The binder covers a patch of an anti-sigma factor antagonist from Flavobacteriales where an exposed stretch of loop runs between helices. This surface offers open backbone groups, hydrophobic side chains and a pair of aspartates.

Target sequence: MSIEYTKQIENDIAVIKLVGKIIENQDGDGLLDEVDECTANGTNNFILNLKRLDYINSSGLNTFISILTKSRNAGGDTILCGINEKVSKLFLITKLNTLFTIVDNEQDAQNIFSKKLNI

Starting nanobody (VHH): QVQLVESGGGLVQAGGSLRLSCAASGRTFSILSMAWFRQAPGKEREFVAAVNINGYTRYADSVKGRFTISRDNAKNTVFLQMNSLKPEDTAVYYCAASDFNYYTSSESRFNYWGQGTQVTVSS

The two are predicted to dock like this:
């Protein structure tokens, strides 16, 4: 089974909305291929919206780290929004709280990326 | 744990300036975002300004252009430069910090709080 998500390109930013639970029999290979296609097409900034994500295991966290690495290698970044208390605690225990910029909503992430692109 | 201590509050005339400081001690390497909130008598505590470890800043609309947040990571200190002060800025100002790299105005995202410093702006 694969990780459940939707993807939309807005203002040259890939908005990926994670849905449901990421558990042991779900893999991120399809999502990572989608991210590779985005960066190959010049879309290097990503928003991971976790608002509808109820649970995530260590494999799912590794998928998020891979997205961050891919986006940064392409000259962009990955910003998280919609993190709930349960997922927050897991980020703190695993020290992932230091890796990602975390915003309240997608508009805040769009504003950060807009500032970075300002000439 | 992290302890936050505010200073620099006081009485000032309208149109004047103050600079608040907040010194962090303890596990300061874990602090990834810092903010100022304020609470006037009889009102709810409200967001003023925030800065994350990446240097991204955020301001309440009521203080944009008048207040500037900055941080000195070497001194584990955050500052609030308050210019063009108005009587409506009268409040207790609280320093807040988070273990997460938040870009947020949400009070609930901050888990460390100072005791507050009084700012009084007379007309």
């Amino acid at each position: 089974m694969s990780i459940e998500y939707t993807k939309q390109i807005e203002n040259d930013i890939a908005v990926i909305k994670l849905v449901g639970k990421i558990i042991e029999n779900q893999d991120g290979d399809g999502l990572l291929d989608e991210v590779d296609e985005c960066t190959a097409n010049g879309t290097n900034n990503f928003i991971l919206n976790l608002k509808r994500l109820d649970y995530i295991n260590s494999s799912g966290l590794n998928t998020f780290i891979s997205i961050l690495t891919k986006s940064r290698n392409a000259g962009g970044d990955t910003i998280l929004c919609g993190i709930n208390e349960k997922v927050s605690k897991l980020f703190l225990i695993t020290k992932l709280n230091t890796l990602f910029t975390i915003v309240d909503n997608e508009q805040d992430a769009q504003n950060i990326f807009s500032k970075k692109l300002n000439i | 744990q992290v302890q936050l201590v505010e200073s620099g509050g006081g009485l000032v005339q309208a149109g004047g300036s103050l600079r608040l400081s907040c010194a962090a001690s303890g596990r300061t390497f874990s602090i990834l975002s810092m903010a100022w909130f304020r609470q006037a008598p009889g009102k709810e505590r409200e967001f003023v300004a925030a800065v994350n470890i990446n240097g991204y800043t955020r301001y309440a609309d009521s203080v944009k252009g008048r207040f500037t947040i900055s941080r000195d990571n070497a001194k584990n200190t955050v500052f609030l430069q308050m210019n063009s002060l108005k009587p409506e800025d009268t409040a207790v100002y609280y320093c807040a910090a988070s273990d997460f790299n938040y870009y947020t105005s949400s009070e609930s995202r901050f888990n460390y709080w100072g005791q507050g410093t009084q700012v009084t702006v007379s007309s």

Residues are numbered sequentially along each chain, not by an antibody scheme. Every structure and every effect on binding here comes from a computational prediction, with nothing measured. Each step edits the template, meaning the best design so far.

## Step 1: N101D

The binder's Asn101, in CDR3, hydrogen-bonds to and rests against target Thr101, while its backbone pairs with that of target Ile102. What happens when N101D gives it a negative charge?

Predicted binding is essentially unchanged, and the template keeps Asn101. Aspartate makes the same contacts, probably because it has nearly the same shape. Elsewhere, binder Asn54 loses its hydrogen bond to target Thr101, and binder Arg109 its salt bridge to target Asp104.

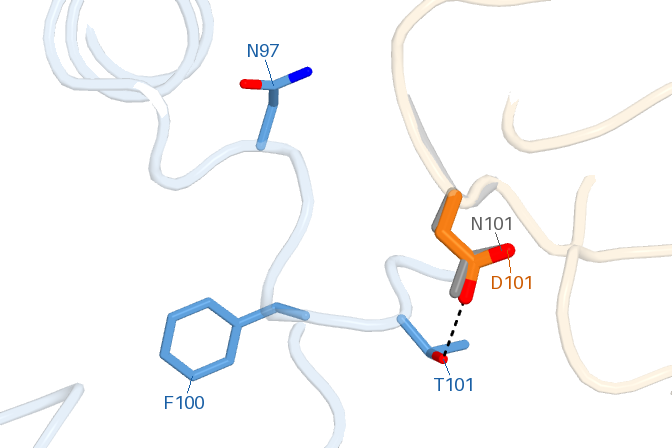
N101D beside target Asn97, Phe100 and Thr101, with the old side chain in gray, the new one in orange and target residues in blue. The close-ups each come from a single predicted structure, whose polar contacts are dashed; a bond that most other predictions lack is treated as absent in the text.

## Step 2: Y103Q

Tyr103 in CDR3 pairs with the backbone of target Ile102, lies against the target's Val103, Asp108 and Ile112, and hydrogen-bonds to its Lys115. How does Y103Q, trading the ring for an amide, fare?

It scores above the template and is carried forward. Glutamine retains the backbone pairing and the packing against target Val103 and Ile112, while binder Asn52 gains a hydrogen bond to target Thr101. A slimmer side chain may let the neighboring loops settle more comfortably.

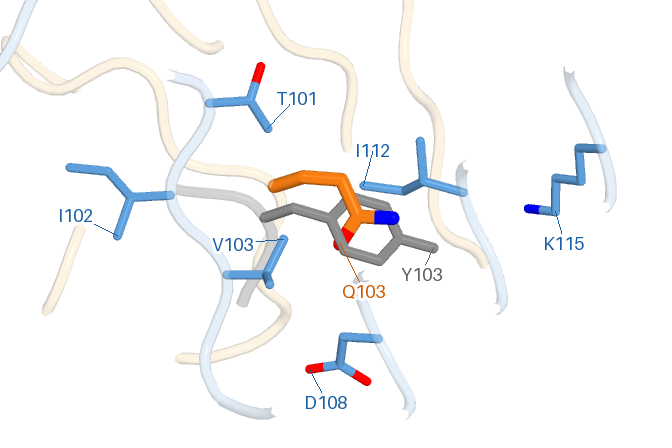
Y103Q with target Ile102, Val103, Asp108, Ile112 and Lys115.

## Step 3: N54L

In CDR2, Asn54 hydrogen-bonds to target Thr101. What does N54L, similar in size but nonpolar, do here?

Predicted binding is greatly reduced, so Asn54 stays. The variant cannot be placed reliably on the target. Leucine's side chain cannot hydrogen-bond, and it plausibly leaves the threonine hydroxyl facing an unsuitable neighbor.

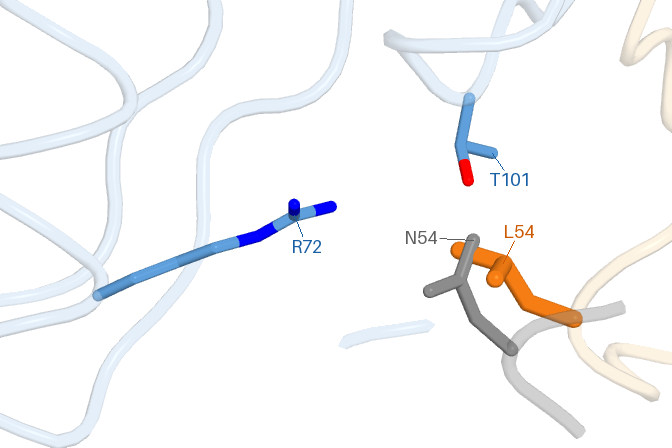
N54L with target Arg72 and Thr101.

## Step 4: F100M

The binder's Phe100, in CDR3, leans on target Leu92 and Asn97. What follows when F100M replaces its rigid ring with a flexible hydrophobic chain?

The edit is predicted to stabilize the complex and joins the template. Methionine holds both contacts and also reaches target Ser88. Binder Asn101 gains a hydrogen bond to the backbone of target Phe100, and binder Arg109 recovers its salt bridge to target Asp104. Flexibility probably helps methionine follow the contour of this helix.

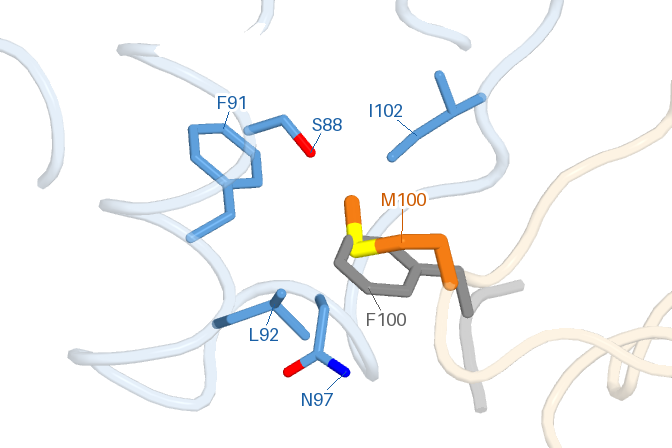
F100M with target Ser88, Phe91, Leu92 and Asn97.

## Step 5: D99Y+Y102F

Within CDR3, Asp99 makes a backbone hydrogen bond to target Asn97, and Tyr102 sits against target Ile102. How does the calculation treat D99Y+Y102F, which makes both positions less polar?

It favors the pair, and both edits are kept. Tyr99 preserves the backbone bond and adds contact with target Leu92, while Phe102 stays on target Ile102. Binder Ile53 now meets target Thr98, and binder Asn101 bonds to the backbone of target Asn97 and Thr98, although binder Leu32 loses its contacts. Less polar groups may be easier to bury here, but neither edit can be credited alone.

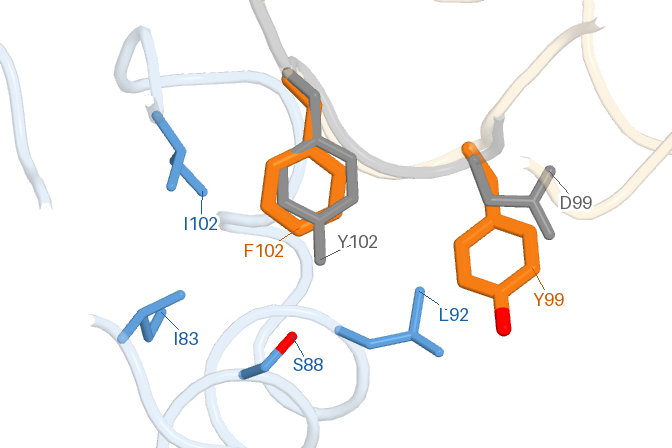
D99Y+Y102F with target Ile83, Ser88, Leu92 and Ile102.

## Step 6: M100N

The binder's Met100 now rests against target Ser88 and Asn97, both polar. What comes of offering them an amide with M100N?

The variant is a far poorer predicted binder, and Met100 remains. Asparagine only grazes those two residues. The position seems to need length and nonpolar surface, even beside polar neighbors.

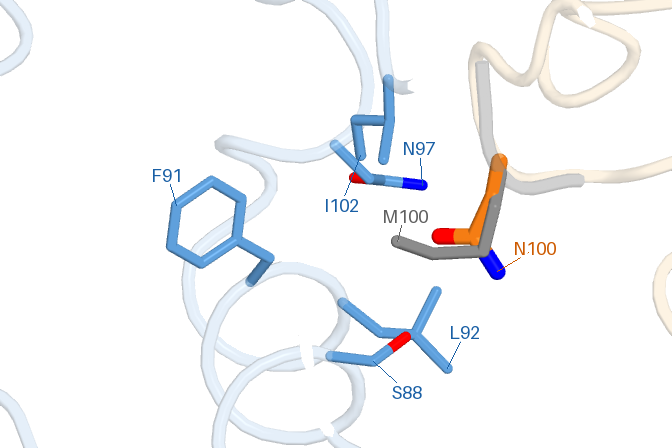
M100N with target Ser88, Phe91, Leu92 and Asn97.

## Step 7: Y56L

Tyr56 in CDR2 hydrogen-bonds to target Asp77 and lies across the target's Thr101, Ile112 and Lys116. Where does Y56L, with its smaller aliphatic side chain, land?

It scores below the template and is dropped. Of those partners leucine keeps only Ile112, and binder Asn54 and Thr57 also lose hydrogen bonds. Contacts gained elsewhere, including one between binder Met100 and target Phe91, apparently do not make up for the reach of the tyrosine ring.

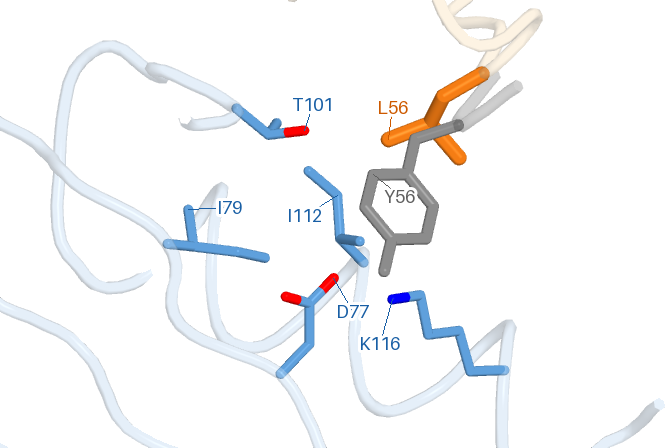
Y56L with target Asp77, Thr101, Ile112 and Lys116.

## Step 8: F102L

The binder's Phe102 presses against target Ile102. F102L keeps the position hydrophobic without a ring, so how does the complex respond?

The edit is predicted to destabilize it strongly, and Phe102 is retained. Leucine still touches target Ile102, so the contacts do not explain the drop. The ring might help hold CDR3 in shape.

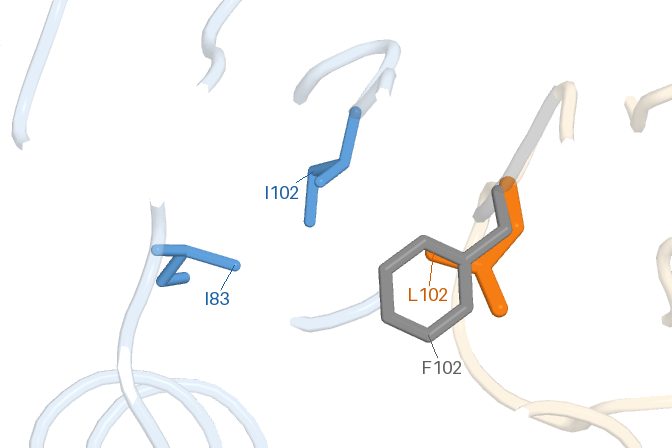
F102L with target Ile83 and Ile102.

## Step 9: R58K

Arg58 in CDR2 forms a salt bridge with target Asp108. Does R58K, exchanging one positive side chain for another, make a difference?

Predicted binding is improved, and Lys58 enters the template. Lysine bridges to both target Asp104 and Asp108 and lies against the latter. Binder Met100 picks up target Phe91 and Leu92, while binder Tyr99 leaves target Leu92 and binder Tyr56 loses its bond to target Asp77. The compact charged tip of lysine probably fits better between the two aspartates.

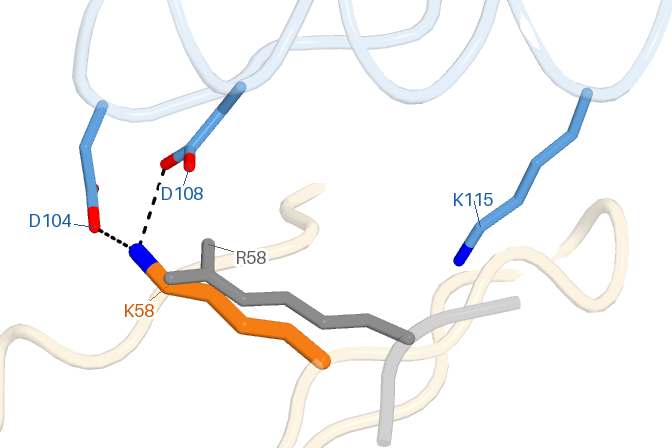
R58K with target Asp104, Asp108 and Lys115.

## Step 10: S105H

Ser105 in CDR3 hydrogen-bonds to target Asp104 through both backbone and side chain. What is the effect of placing a larger polar group there with S105H?

The calculation disfavors it, leaving Ser105 in place. Histidine maintains the backbone bond, but its ring merely rests against the aspartate. That contact is likely a poor substitute for a hydroxyl bonded to the carboxylate.

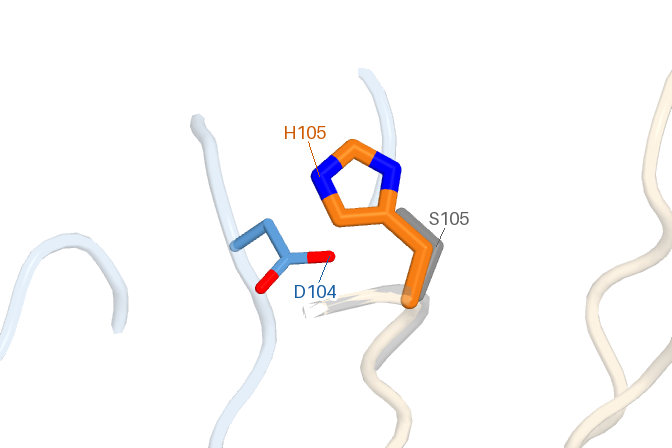
S105H with target Asp104.

## Step 11: Q103Y+R109K

The binder's Gln103 pairs with the backbone of target Ile102 and touches target Val103, while Arg109, also in CDR3, now hydrogen-bonds to the backbone of target Ile83. What results from Q103Y+R109K, which restores the tyrosine and shortens the basic side chain?

The pair scores far below the template, and neither edit is kept. Tyrosine again reaches target Asp108 and Ile112, but Lys109 only brushes target Asp104, and binder Lys58 loses its salt bridge to that aspartate. The ring may crowd Lys58, and losing the arginine's bond may also matter. This step cannot separate the two effects.

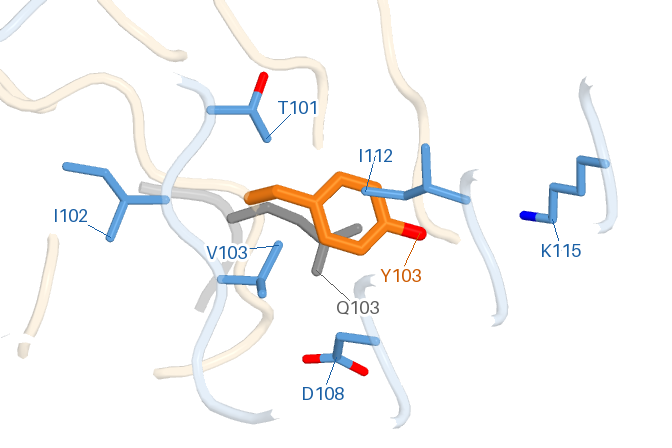
Q103Y with target Ile102, Val103, Asp108, Ile112 and Lys115.

## Step 12: T104D

Thr104 in CDR3 hydrogen-bonds to target Asp104. How does the design fare when T104D puts a carboxylate there?

Predicted binding is sharply reduced, and the template is left as it is. No dependable arrangement of the complex emerges. The likely cause is the loss of a small hydrogen-bond donor, perhaps compounded by repulsion between the two acids.

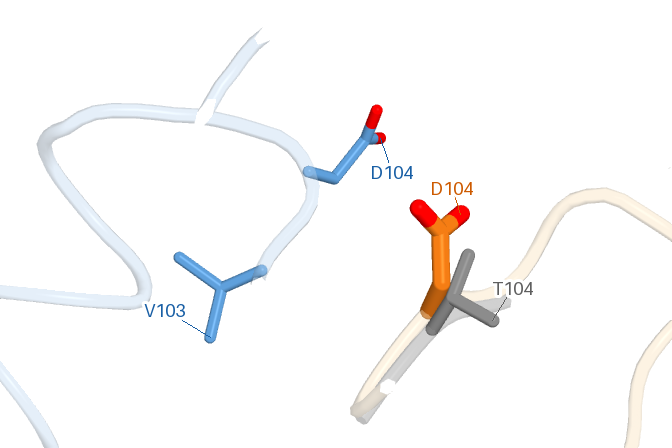
T104D with target Val103 and Asp104.

## Step 13: K58Y

The binder's Lys58 forms salt bridges with target Asp104 and Asp108. What if K58Y presents them with a ring and a hydroxyl?

The edit is heavily disfavored, so Lys58 stays. The variant's position on the target is too uncertain for its contacts to be read. Neutral tyrosine presumably cannot supply the attraction that lysine, and arginine before it, brings to this acidic spot.

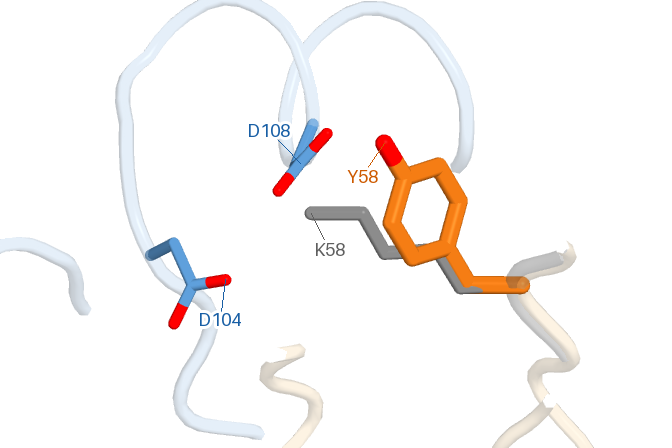
K58Y, overlaid on the template's pose, with target Asp104 and Asp108.

## Step 14: I53V+R109W

Ile53 in CDR2 rests on target Thr98, and binder Arg109 bonds to the backbone of target Ile83. What is the net effect of I53V+R109W, which trims one side chain and enlarges the other?

This variant is a poorer predicted binder and is set aside. Valine hardly reaches target Thr98. Tryptophan spreads over target Ile83, Asn84, Glu85 and Ser88 but lacks the hydrogen bond. Either loss could be responsible, and the added packing evidently does not compensate.

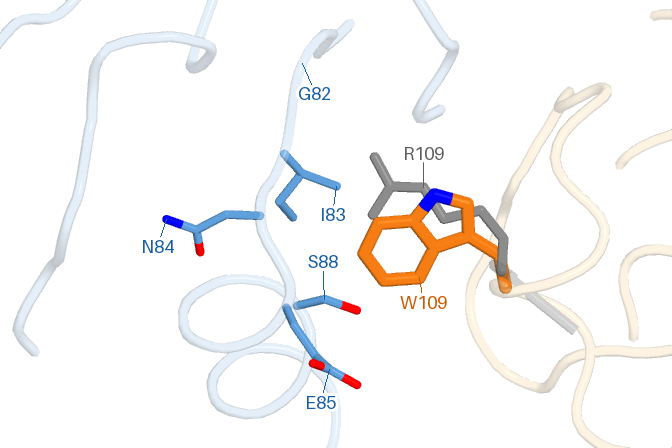
R109W with target Ile83, Asn84, Glu85 and Ser88.

## Step 15: M100E+Q103A

The binder's Met100 nestles among target Ser88, Phe91, Leu92 and Asn97, and its Gln103 contacts target Ile102 and Val103. Where does M100E+Q103A lead, with a charge at one site and only a methyl group at the other?

Together the edits are predicted to destabilize the complex severely, and both are discarded. The calculation finds no trustworthy placement. Burying glutamate beside hydrophobic residues is probably costly, in line with step 6, but alanine may also give up useful packing.

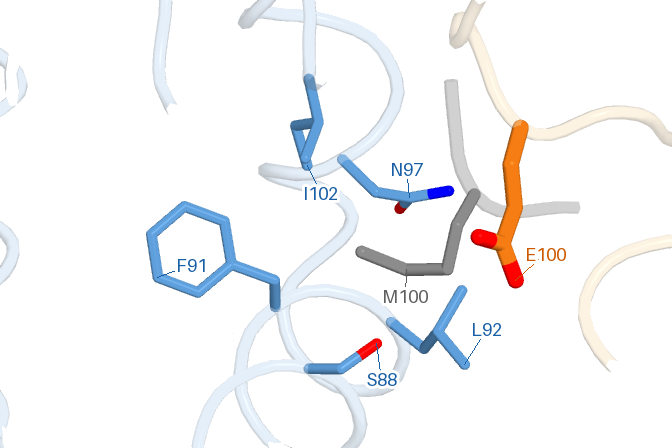
M100E with target Ser88, Phe91, Leu92 and Asn97.

## Step 16: N101H

The binder's Asn101 now pairs backbone to backbone with target Asn97 and Ile102, touches target Thr98 and Phe100, and hydrogen-bonds to the latter's backbone. What does the imidazole ring of N101H do in this setting?

The variant scores far below the template, which keeps Asn101. Its modelled pose is unreliable. Since the similarly shaped aspartate is tolerated in step 1, albeit in an earlier template, histidine may simply be too bulky to sit so near the target's backbone.

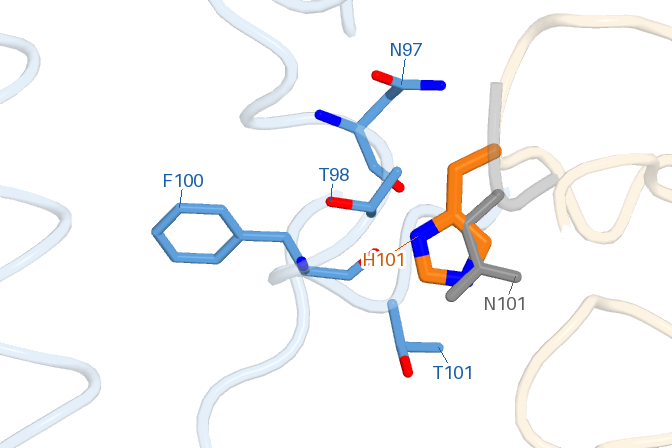
N101H with target Asn97, Thr98, Phe100 and Thr101.

## Step 17: T104K

Binder Thr104 still hydrogen-bonds to target Asp104. What happens when T104K sets a positive charge opposite that acid?

Predicted binding is greatly reduced, and Thr104 remains. The variant finds no convincing position on the target. With both charges disfavored here, the requirement appears to be a short side chain with a well-placed hydroxyl.

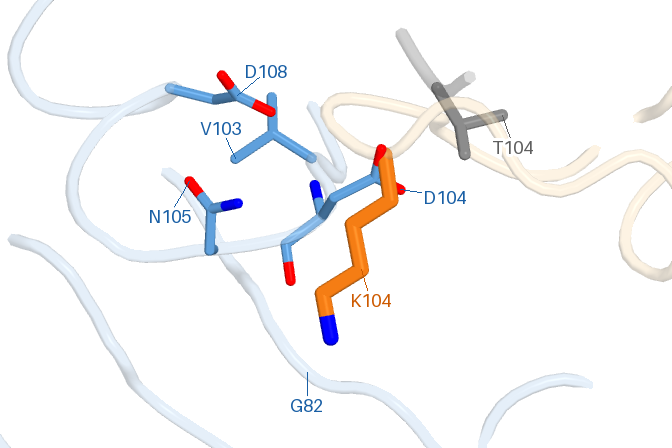
T104K, overlaid on the template's pose, with target Val103, Asp104, Asn105 and Asp108.

## What the target wants

The best design is the template from step 9, carrying R58K+D99Y+F100M+Y102F+Y103Q. It is a far better predicted binder than the starting nanobody, and its interface is modelled with confidence.

Final sequence: QVQLVESGGGLVQAGGSLRLSCAASGRTFSILSMAWFRQAPGKEREFVAAVNINGYTKYADSVKGRFTISRDNAKNTVFLQMNSLKPEDTAVYYCAASYMNFQTSSESRFNYWGQGTQVTVSS

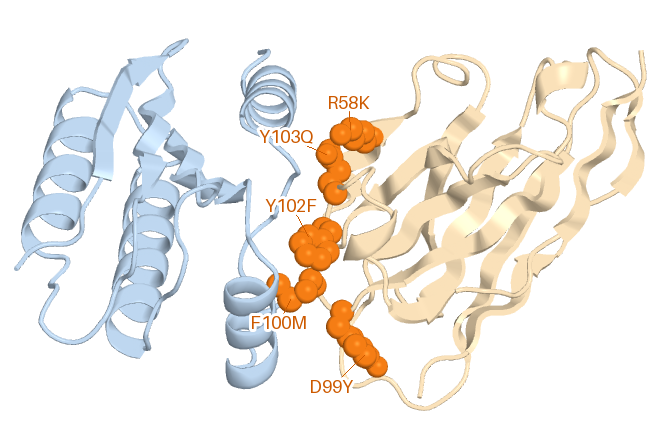
The whole final complex, with the target in pale blue, the binder in pale orange and side chains that differ from the start as orange spheres.

The predictions favor a CDR3 whose backbone bonds to target Asn97 and Ile102 through binder positions 99, 101 and 103, with a compact residue such as asparagine at 101 and glutamine rather than tyrosine at 103. Alongside, they favor a flexible hydrophobic methionine at binder position 100, against target Phe91 and Leu92, and an aromatic ring at 102. Binder Tyr99 and Phe102 are favored over the starting residues only as a pair, since neither edit is tried alone.

Facing the target's Asp104 and Asp108, the calculation prefers lysine at binder position 58 and small hydroxyl side chains at 104 and 105. In CDR2 it also prefers a hydrogen-bonding asparagine at 54 and a broad tyrosine at 56. Binder Ile53 and Arg109 make further contacts, though their individual worth is untested.

The edits to avoid, by these predictions, are those that make binder position 100 polar or 54 nonpolar, enlarge 101 or 105, strip the ring from 56 or 102, neutralize 58, or put either charge at 104.